The target is an anti-sigma factor from Actinomycetes.

Target sequence: MLATAAAAFAVGWLVRPTPPPPPLESVAVQVSDPDISATADVVPHTWGVEVKLSGSGFTAGEVYRVAVLEEDGDAAPAGAFLGTGPAELDCNLNSPVLRTDAEGFVVVDASGAVVLSSEF

Starting minibinder sequence: GKRVQIDSPLVPPFGDDYDYYDYEDNHHITIYVDGEEVATFRPVSPDRIEVTIGGRVRIVPASEFDRAMREVAALIQ

Here is the predicted structure of the unmutated complex.
């Protein structure tokens, strides 16, 4: 009895397939700067939400900061990125806010102005 | 043209400084140009960041984050 149960468990571990890729959720992006072209997807993780931001037209050499917005009005930082002008830019920005608690995100420039936002 | 990728994963809290949960200070940032890592930014304490640019490593005050990031811009442009 015990030997049979142990063998079945061990075989299950040996043939386990690789995990599937994380799901992507496309989210709408509102840009305040007409020079910026961007798209965004979000990925729910057990530890928080990841924002996958792709685009161009962010001012070359400028630092942008990203925050995920919560229902209670709080903003949690999700990282920063560097503007690269016309070059293609792909950012993976990670937040400890769970997808279910996240209401959107904002991207702010060095002056604190919102240049891009998304409402989920 | 060049293709830039920026990853900003969270660093889990750990070690002797259990009260260090400032999420602004907990992000690693890794910058790739055409698939090659050119820079990293790793918080090491509430007010210090380890910056690696072009293989050279230094510890700077967190207040110098934007200045260090602009150094990377010069490498990309």
């Amino acid at each position: 009895m015990l030997a049979t149960a142990a063998a079945a468990f061990a075989v299950g571990w040996l043939v386990r397939p690789t995990p599937p890729p994380p799901p992507l959720e496309s989210v709408a992006v509102q840009v305040s700067d007409p020079d910026i072209s961007a798209t965004a997807d979000v990925v729910p993780h057990t530890w928080g939400v990841e924002v996958k931001l792709s685009g161009s037209g962010f001012t070359a050499g400028e630092v942008y900061r990203v925050a995920v917005l919560e229902e209670d009005g709080d903003a949690a930082p999700a990282g920063a990125f560097l503007g690269t002008g016309p070059a293609e830019l792909d950012c993976n920005l990670n937040s400890p806010v769970l997808r279910t608690d996240a209401e959107g995100f904002v991207v702010v420039d060095a002056s604190g102005a919102v240049v891009l936002s998304s409402e989920f | 043209g060049k293709r830039v990728q920026i990853d900003s994963p969270l660093v889990p809290p750990f070690g002797d400084d259990y009260d260090y949960y400032d999420y602004e200070d907990n992000h690693h940032i890794t910058i790739y140009v055409d698939g090659e890592e050119v820079a990293t930014f790793r918080p090491v304490s509430p007010d210090r960041i380890e910056v690696t640019i072009g293989g050279r490593v230094r510890i700077v005050p967190a207040s110098e984050f934007d200045r260090a990031m602009r150094e990377v811009a010069a490498l990309i442009q």

All structures and effects on binding described here were predicted by computer, not measured.

## Step 1: p.Val4Ala

The binder's Val4, on its first strand, rested against target Thr84 and Leu89 and formed backbone hydrogen bonds with target Glu88 and Asp90. With p.Val4Ala, predicted binding went down, and the starting design remained the running best. Alanine kept the backbone bonds but lost both side-chain contacts, suggesting that strand pairing here benefits from nonpolar packing alongside it.

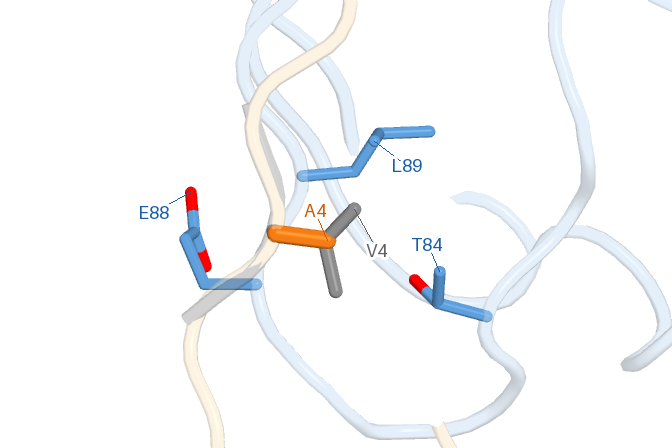
The p.Val4Ala edit, with the old side chain in gray, the new one in orange, and target Thr84, Glu88 and Leu89 in blue. Only one of the repeated predictions is pictured each time, with dashes for its possible hydrogen bonds; the text counts only contacts that most of the models share.

## Step 2: p.His27Tyr

On the binder's second strand, His27 lay along target Pro77, Ala78 and Gly79 and hydrogen-bonded to the backbone of target Asn94. The p.His27Tyr variant's predicted affinity rose above the running best, and the edit was kept. Tyrosine gave up that bond and touched target Arg65, Gly79 and Ala80, while binder Met69 gained contact with target Phe81. The longer ring's reach may have outweighed the lost bond in this setting.

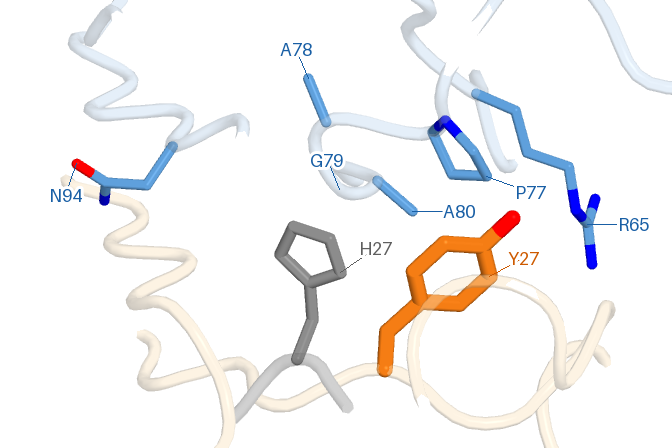
The p.His27Tyr edit with target Arg65, Pro77 to Ala80, and Asn94.

## Step 3: p.Val4His + p.Ala73Thr

Binder Val4 sat against target Thr84 and Leu89, and Ala73, on the binder's helix, touched target Leu82. Versus the running best, p.Val4His + p.Ala73Thr was predicted to bind far worse and was dropped. The binder could not be placed reliably on the target. Both edits brought polar groups to largely nonpolar contacts, but their effects could not be separated.

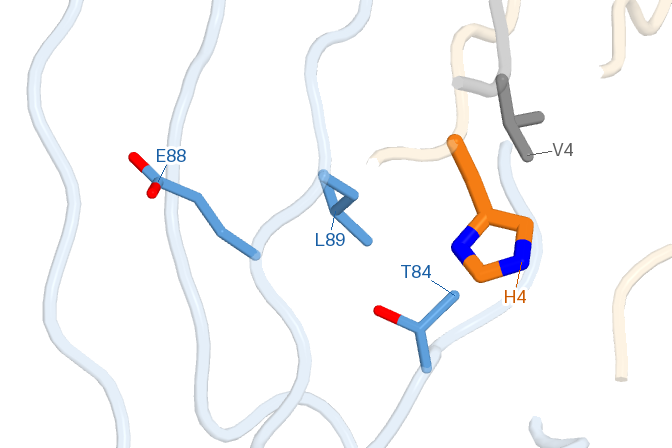
The p.Val4His edit with target Thr84, Glu88 and Leu89.

## Step 4: p.Gln5Met + p.Tyr27Phe

Gln5, on the binder's first strand, grazed target Asp90 and Asn92, while binder Tyr27 met target Arg65, Gly79 and Ala80. Carrying p.Gln5Met + p.Tyr27Phe, the binder was expected to attach much less firmly, and neither edit was kept. The binder shifted: its Met5 touched target Asp90, its Phe27 retained only target Gly79, and its Asp7 lost a hydrogen bond to target Asn92. A polar group on the ring may matter, though the methionine could also have been responsible.

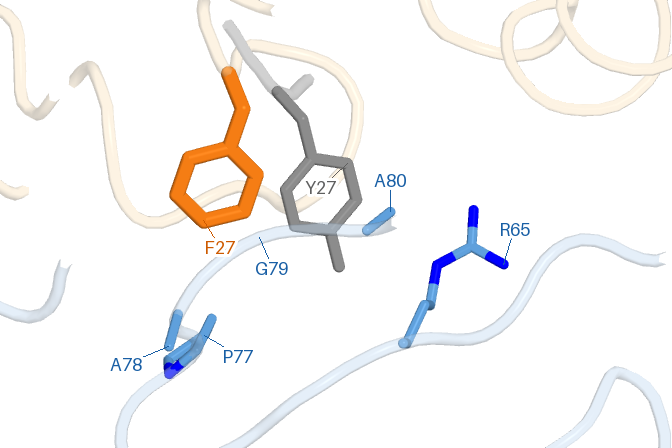
The p.Tyr27Phe edit with target Arg65 and Pro77 to Ala80.

## Step 5: p.Leu10Phe

Leu10, on the binder's first strand, nestled against target Trp47, Asn94, Ser95 and Pro96. With p.Leu10Phe, the binder ranked below the running best in predicted binding, so leucine stayed. Phenylalanine lost target Ser95 but kept the rest. A flat, rigid ring probably followed this surface less well than a branched side chain.

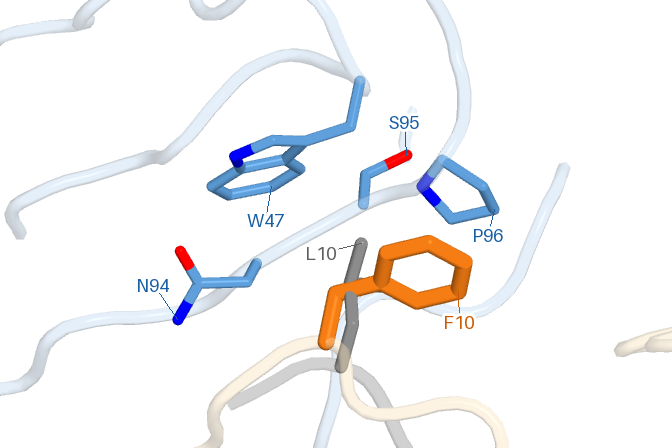
The p.Leu10Phe edit with target Trp47, Asn94, Ser95 and Pro96.

## Step 6: p.Asp7Leu + p.Met69Leu

The binder's first-strand Asp7 hydrogen-bonded to target Asn92, and its helical Met69 lay across target Val63, Phe81 and Leu82. Predicted binding fell steeply with p.Asp7Leu + p.Met69Leu, and the pair was discarded. Binder Leu7 touched target Asn92 without the bond, and binder Leu69 missed target Phe81, although binder Arg70 gained target Val63. Losing the polar partner, methionine's reach, or both could explain the fall.

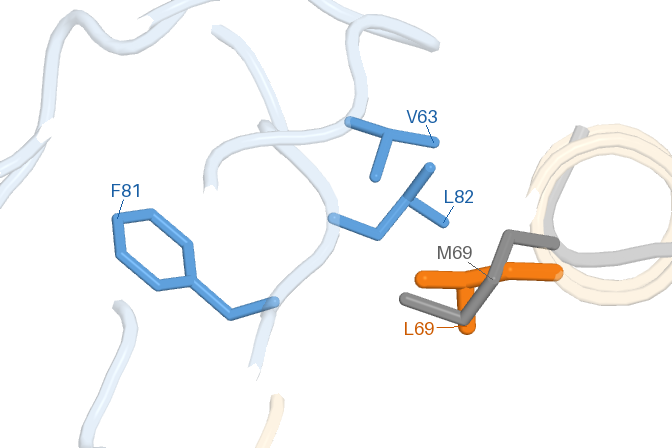
The p.Met69Leu edit with target Val63, Phe81 and Leu82.

## Step 7: p.Ile6Val + p.Ser8Met

Binder Ile6 and Ser8 paired with the target backbone at Asp90, Asn92 and Asn94. The isoleucine also contacted target Phe81, Leu82 and Leu89, and the serine target Leu93. The p.Ile6Val + p.Ser8Met variant's computed affinity sank far below the running best, which stood.

Valine touched target Phe81 and Cys91 but neither leucine. Methionine added target Gly79 and lost a strand-pairing bond to target Asn94, while binder Tyr27 and Ile29 left target Ala80. Too little bulk at one position and too much at the other is a plausible reading.

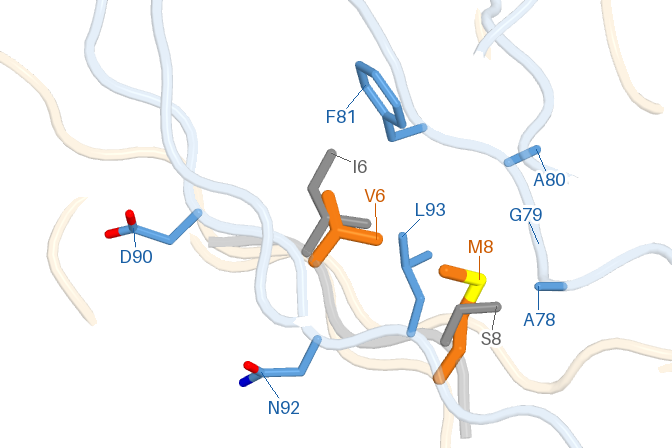
The p.Ile6Val + p.Ser8Met edits with target Ala78 to Phe81, Asp90, Asn92 and Leu93.

## Step 8: p.Arg3Asn + p.Asp25Trp

In the binder's loops, Arg3 formed a salt bridge with target Glu88, and Asp25 formed one with target Arg65. Versus the running best, p.Arg3Asn + p.Asp25Trp was predicted to bind worse and was set aside. Asparagine only brushed target Glu88, and tryptophan found no lasting partner. New contacts from binder Tyr21 to target Glu70 and binder Tyr27 to target Pro77 apparently did not make up for the lost charge pairs.

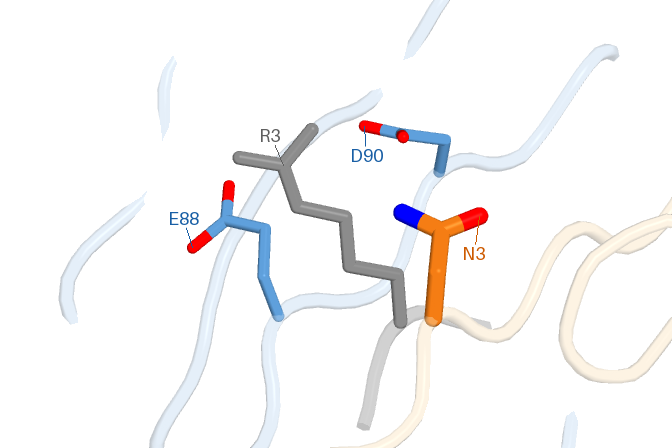
The p.Arg3Asn edit with target Glu88 and Asp90.

## Step 9: p.Lys2Trp

Lys2, in the binder's opening loop, made only glancing contact with target Ala87 and Glu88. Carrying p.Lys2Trp, the binder was expected to attach far less firmly, so lysine stayed. No dependable bound arrangement emerged, and lysine's sparse contacts do not explain so large an effect.

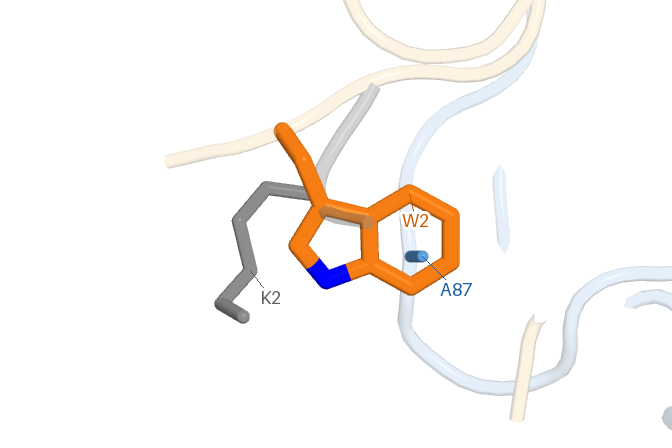
The p.Lys2Trp edit with target Ala87.

## Step 10: p.Leu10Gly

This edit removed the binder side chain that covered target Trp47 and Asn94 to Pro96. With p.Leu10Gly, predicted binding ranked below the running best, and the edit was dropped. Glycine scarcely reached target Asn94. Binder Val11 picked up target Trp47, but binder Asp25 lost its salt bridge and binder Tyr27 lost target Gly79 and Ala80. Leucine may therefore also steady neighboring parts of the interface.

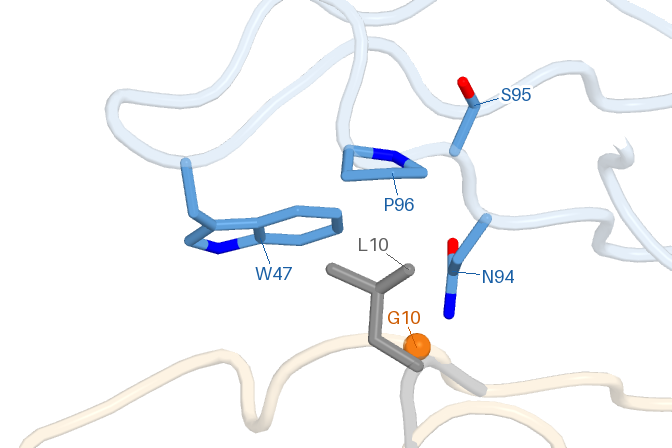
The p.Leu10Gly edit with target Trp47, Asn94, Ser95 and Pro96.

## Step 11: p.Leu10Val + p.Arg70Pro

Binder Leu10 occupied that same patch by target Trp47, while Arg70, on the binder's helix, skimmed target Gly61. Computed binding dropped sharply with p.Leu10Val + p.Arg70Pro, and neither edit was kept. The binder's placement was too uncertain to read contacts. Valine is shorter than leucine, and proline lacks the amide hydrogen that helical bonding needs, so either could have contributed.

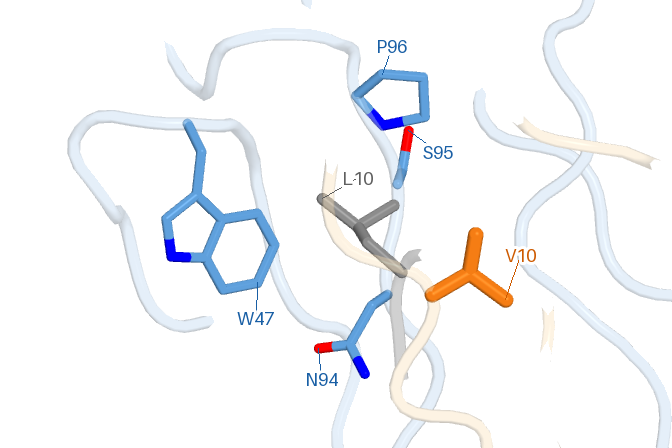
The p.Leu10Val edit with target Trp47, Asn94, Ser95 and Pro96.

## Step 12: p.Val44Leu + p.Gly54Asn

Neither Val44, on the binder's third strand, nor Gly54, in one of its loops, consistently touched the target. The p.Val44Leu + p.Gly54Asn variant's modelled affinity fell below the running best, which stood. The new residues made no lasting target contact either, so the interface offers no explanation.

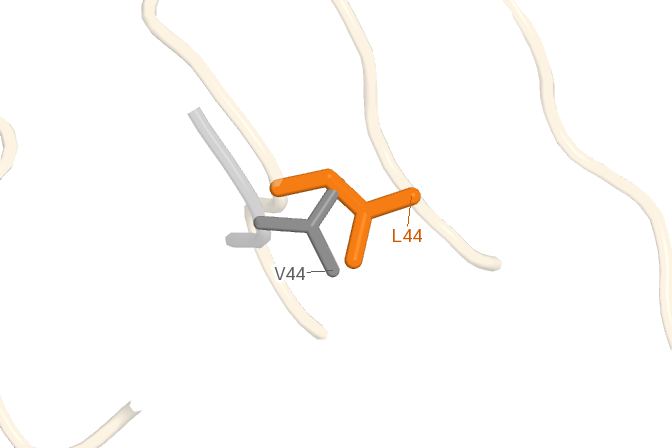
The p.Val44Leu edit, with no target residue close enough to be drawn.

## Step 13: p.Ala73Leu

On the binder's helix, Ala73 set its methyl group against target Leu82. Versus the running best, p.Ala73Leu was predicted to bind better, and it was carried forward with p.His27Tyr. Leucine reached target Ala60 instead, and binder Arg70 settled onto target Gly61, while binder Val72 left target Leu82. The longer nonpolar side chain probably extended the helix's footprint toward this edge of the site.

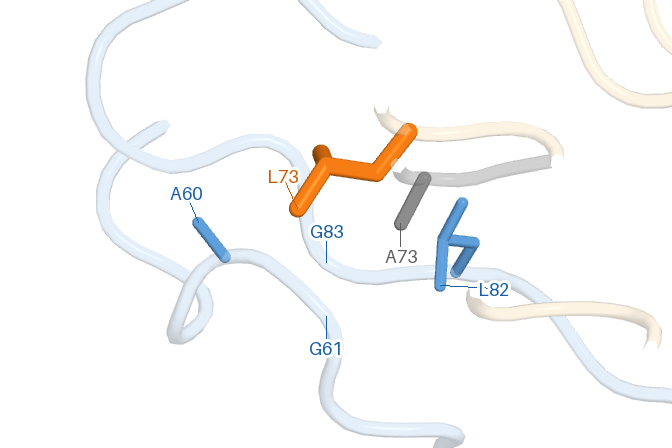
The p.Ala73Leu edit with target Ala60, Gly61, Leu82 and Gly83.

## Step 14: p.Phe65Val + p.Arg70Tyr

On the same helix, binder Phe65 covered target Val63 and Ala80, and binder Arg70 now touched target Gly61 and hydrogen-bonded to its backbone. Carrying p.Phe65Val + p.Arg70Tyr, the binder was expected to attach much less firmly, and the pair was rejected. The binder moved, leaving neither new residue in stable contact. Its Asp66 lost target Val63 and a salt bridge to target Arg65, and its Met69 lost target Phe81, suggesting that the helix had loosened its hold.

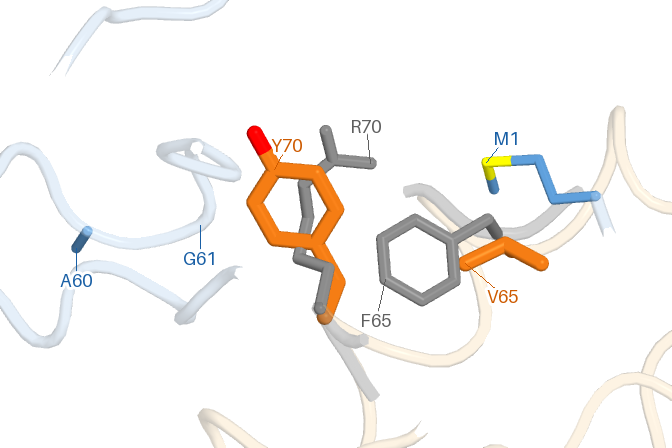
The p.Phe65Val + p.Arg70Tyr edits, with the old binder overlaid on the new pose, and target Met1, Ala60 and Gly61.

## Step 15: p.Phe65Gln

Here binder Phe65, which lay on target Val63 and Ala80, was changed alone. With p.Phe65Gln, the binder ranked below the running best in predicted affinity, so phenylalanine stayed. Glutamine held no persistent contact and binder Asp25 lost its salt bridge, although binder Glu24 and Leu73 gained contacts. This nonpolar patch seems to suit a large hydrophobic ring better than a flexible amide.

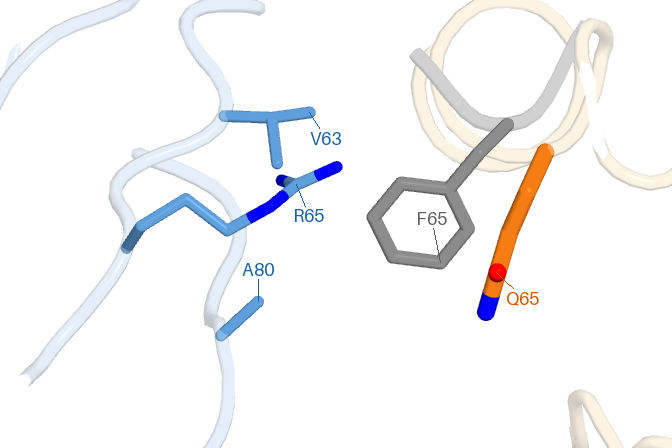
The p.Phe65Gln edit with target Val63, Arg65 and Ala80.

## Step 16: p.Pro9Glu + p.Tyr27His

Pro9, on the binder's first strand, lightly touched target Asn94, and binder Tyr27 met target Arg65, Gly79 and Ala80. Predicted binding went up with p.Pro9Glu + p.Tyr27His, and both edits joined the running best.

Glutamate remained marginal to the interface. Histidine returned to target Pro77, Ala78 and Gly79, hydrogen-bonding to the target backbone at Ala78 and Asn94. Binder Ser8 gained a bond to the backbone of target Ala80, and binder Tyr23 met target Arg65 and Pro77, while binder Asp25 lost its salt bridge. Since tyrosine had outranked histidine in step 2, either glutamate supplied the gain or the preferred ring depended on its surroundings, now including binder Glu9 and Leu73.

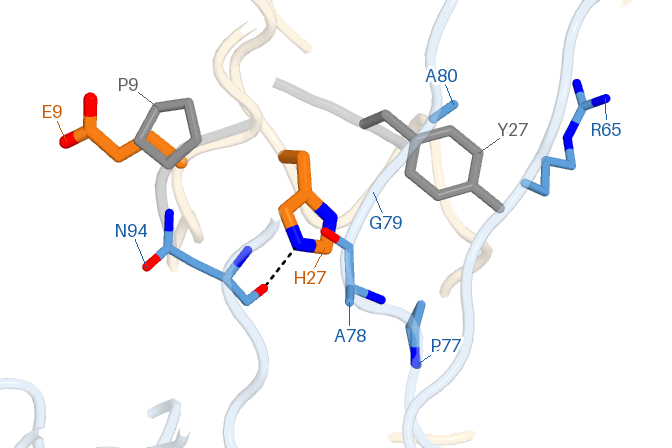
The p.Pro9Glu + p.Tyr27His edits with target Arg65, Pro77 to Ala80, and Asn94.

## Step 17: p.Tyr18Val + p.Arg70Tyr

Tyr18, in a binder loop, leaned on target Pro77 and Pro96, and binder Arg70 on target Gly61. The p.Tyr18Val + p.Arg70Tyr variant's predicted affinity stayed about level with the running best, which was retained. Valine lost both prolines, while the new tyrosine kept target Gly61. Added contacts from binder Val72 and Leu73 may have offset losses at binder Tyr23, Asn26 and His27. This tolerance hints that p.Phe65Val was the costlier edit in step 14, though the backgrounds differed.

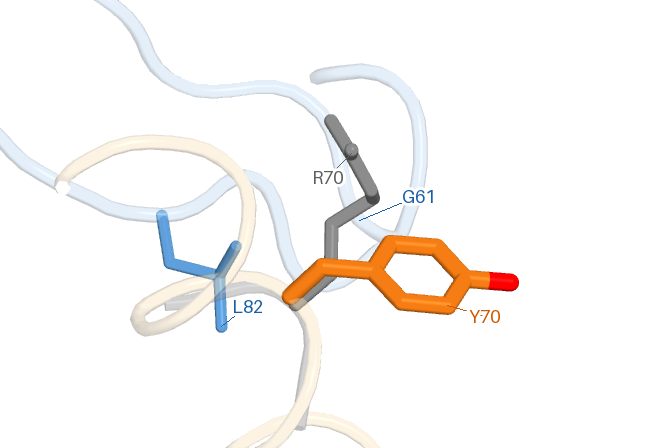
The p.Arg70Tyr edit with target Gly61 and Leu82.

## Step 18: p.Ile76Leu

Near the end of the binder's helix, Ile76 touched target Thr84. Versus the running best, p.Ile76Leu was predicted to bind about equally well and was not adopted. Leucine made the same contact, so the side chain's branching probably mattered little here.

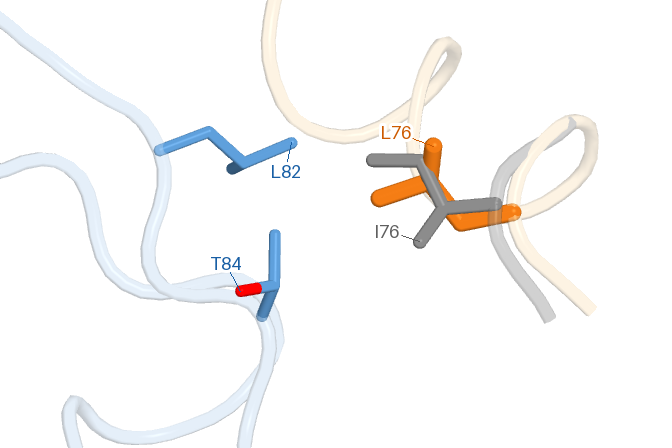
The p.Ile76Leu edit with target Leu82 and Thr84.

## The overall best design

The best design carried p.Pro9Glu + p.Ala73Leu, with binder position 27 back at its original histidine. It was predicted to bind far better than the start, with a confidently modelled interface.

Final sequence: GKRVQIDSELVPPFGDDYDYYDYEDNHHITIYVDGEEVATFRPVSPDRIEVTIGGRVRIVPASEFDRAMREVLALIQ

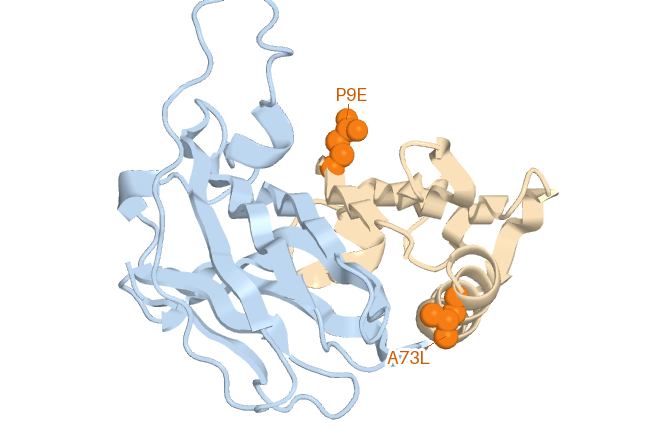
The whole final complex, with the target in pale blue, the binder in pale orange, and the p.Pro9Glu + p.Ala73Leu side chains as orange spheres.

The predictions favor a binder strand that pairs with the target backbone from Glu88 to Asn94. Along it, they favor branched nonpolar side chains: Val4 against target Leu89, Ile6 against target Phe81 and Leu82, and Leu10 against target Trp47 and Pro96. Between these, the binder's small polar Asp7 and Ser8 supply hydrogen bonds.

On the binder's helix, they favor large hydrophobic residues, with Phe65 and Met69 over target Val63 and Ala80 to Leu82, and Leu73 reaching target Ala60. Binder position 27 appears to suit a ring with a polar group, histidine or tyrosine depending on context. Acidic binder residues complement target Arg65, and binder Arg3 complements target Glu88 or Asp90. Binder positions 18, 70 and 76 seem to allow some variation.

In the binder, the predictions argue against shrinking Val4, replacing Leu10 with glycine or phenylalanine, exchanging Phe65 for glutamine, or putting tryptophan at position 2. Less certainly, because the edits came in pairs, they also disfavor bulk at position 8, proline within the helix, and removing both loop salt bridges at once.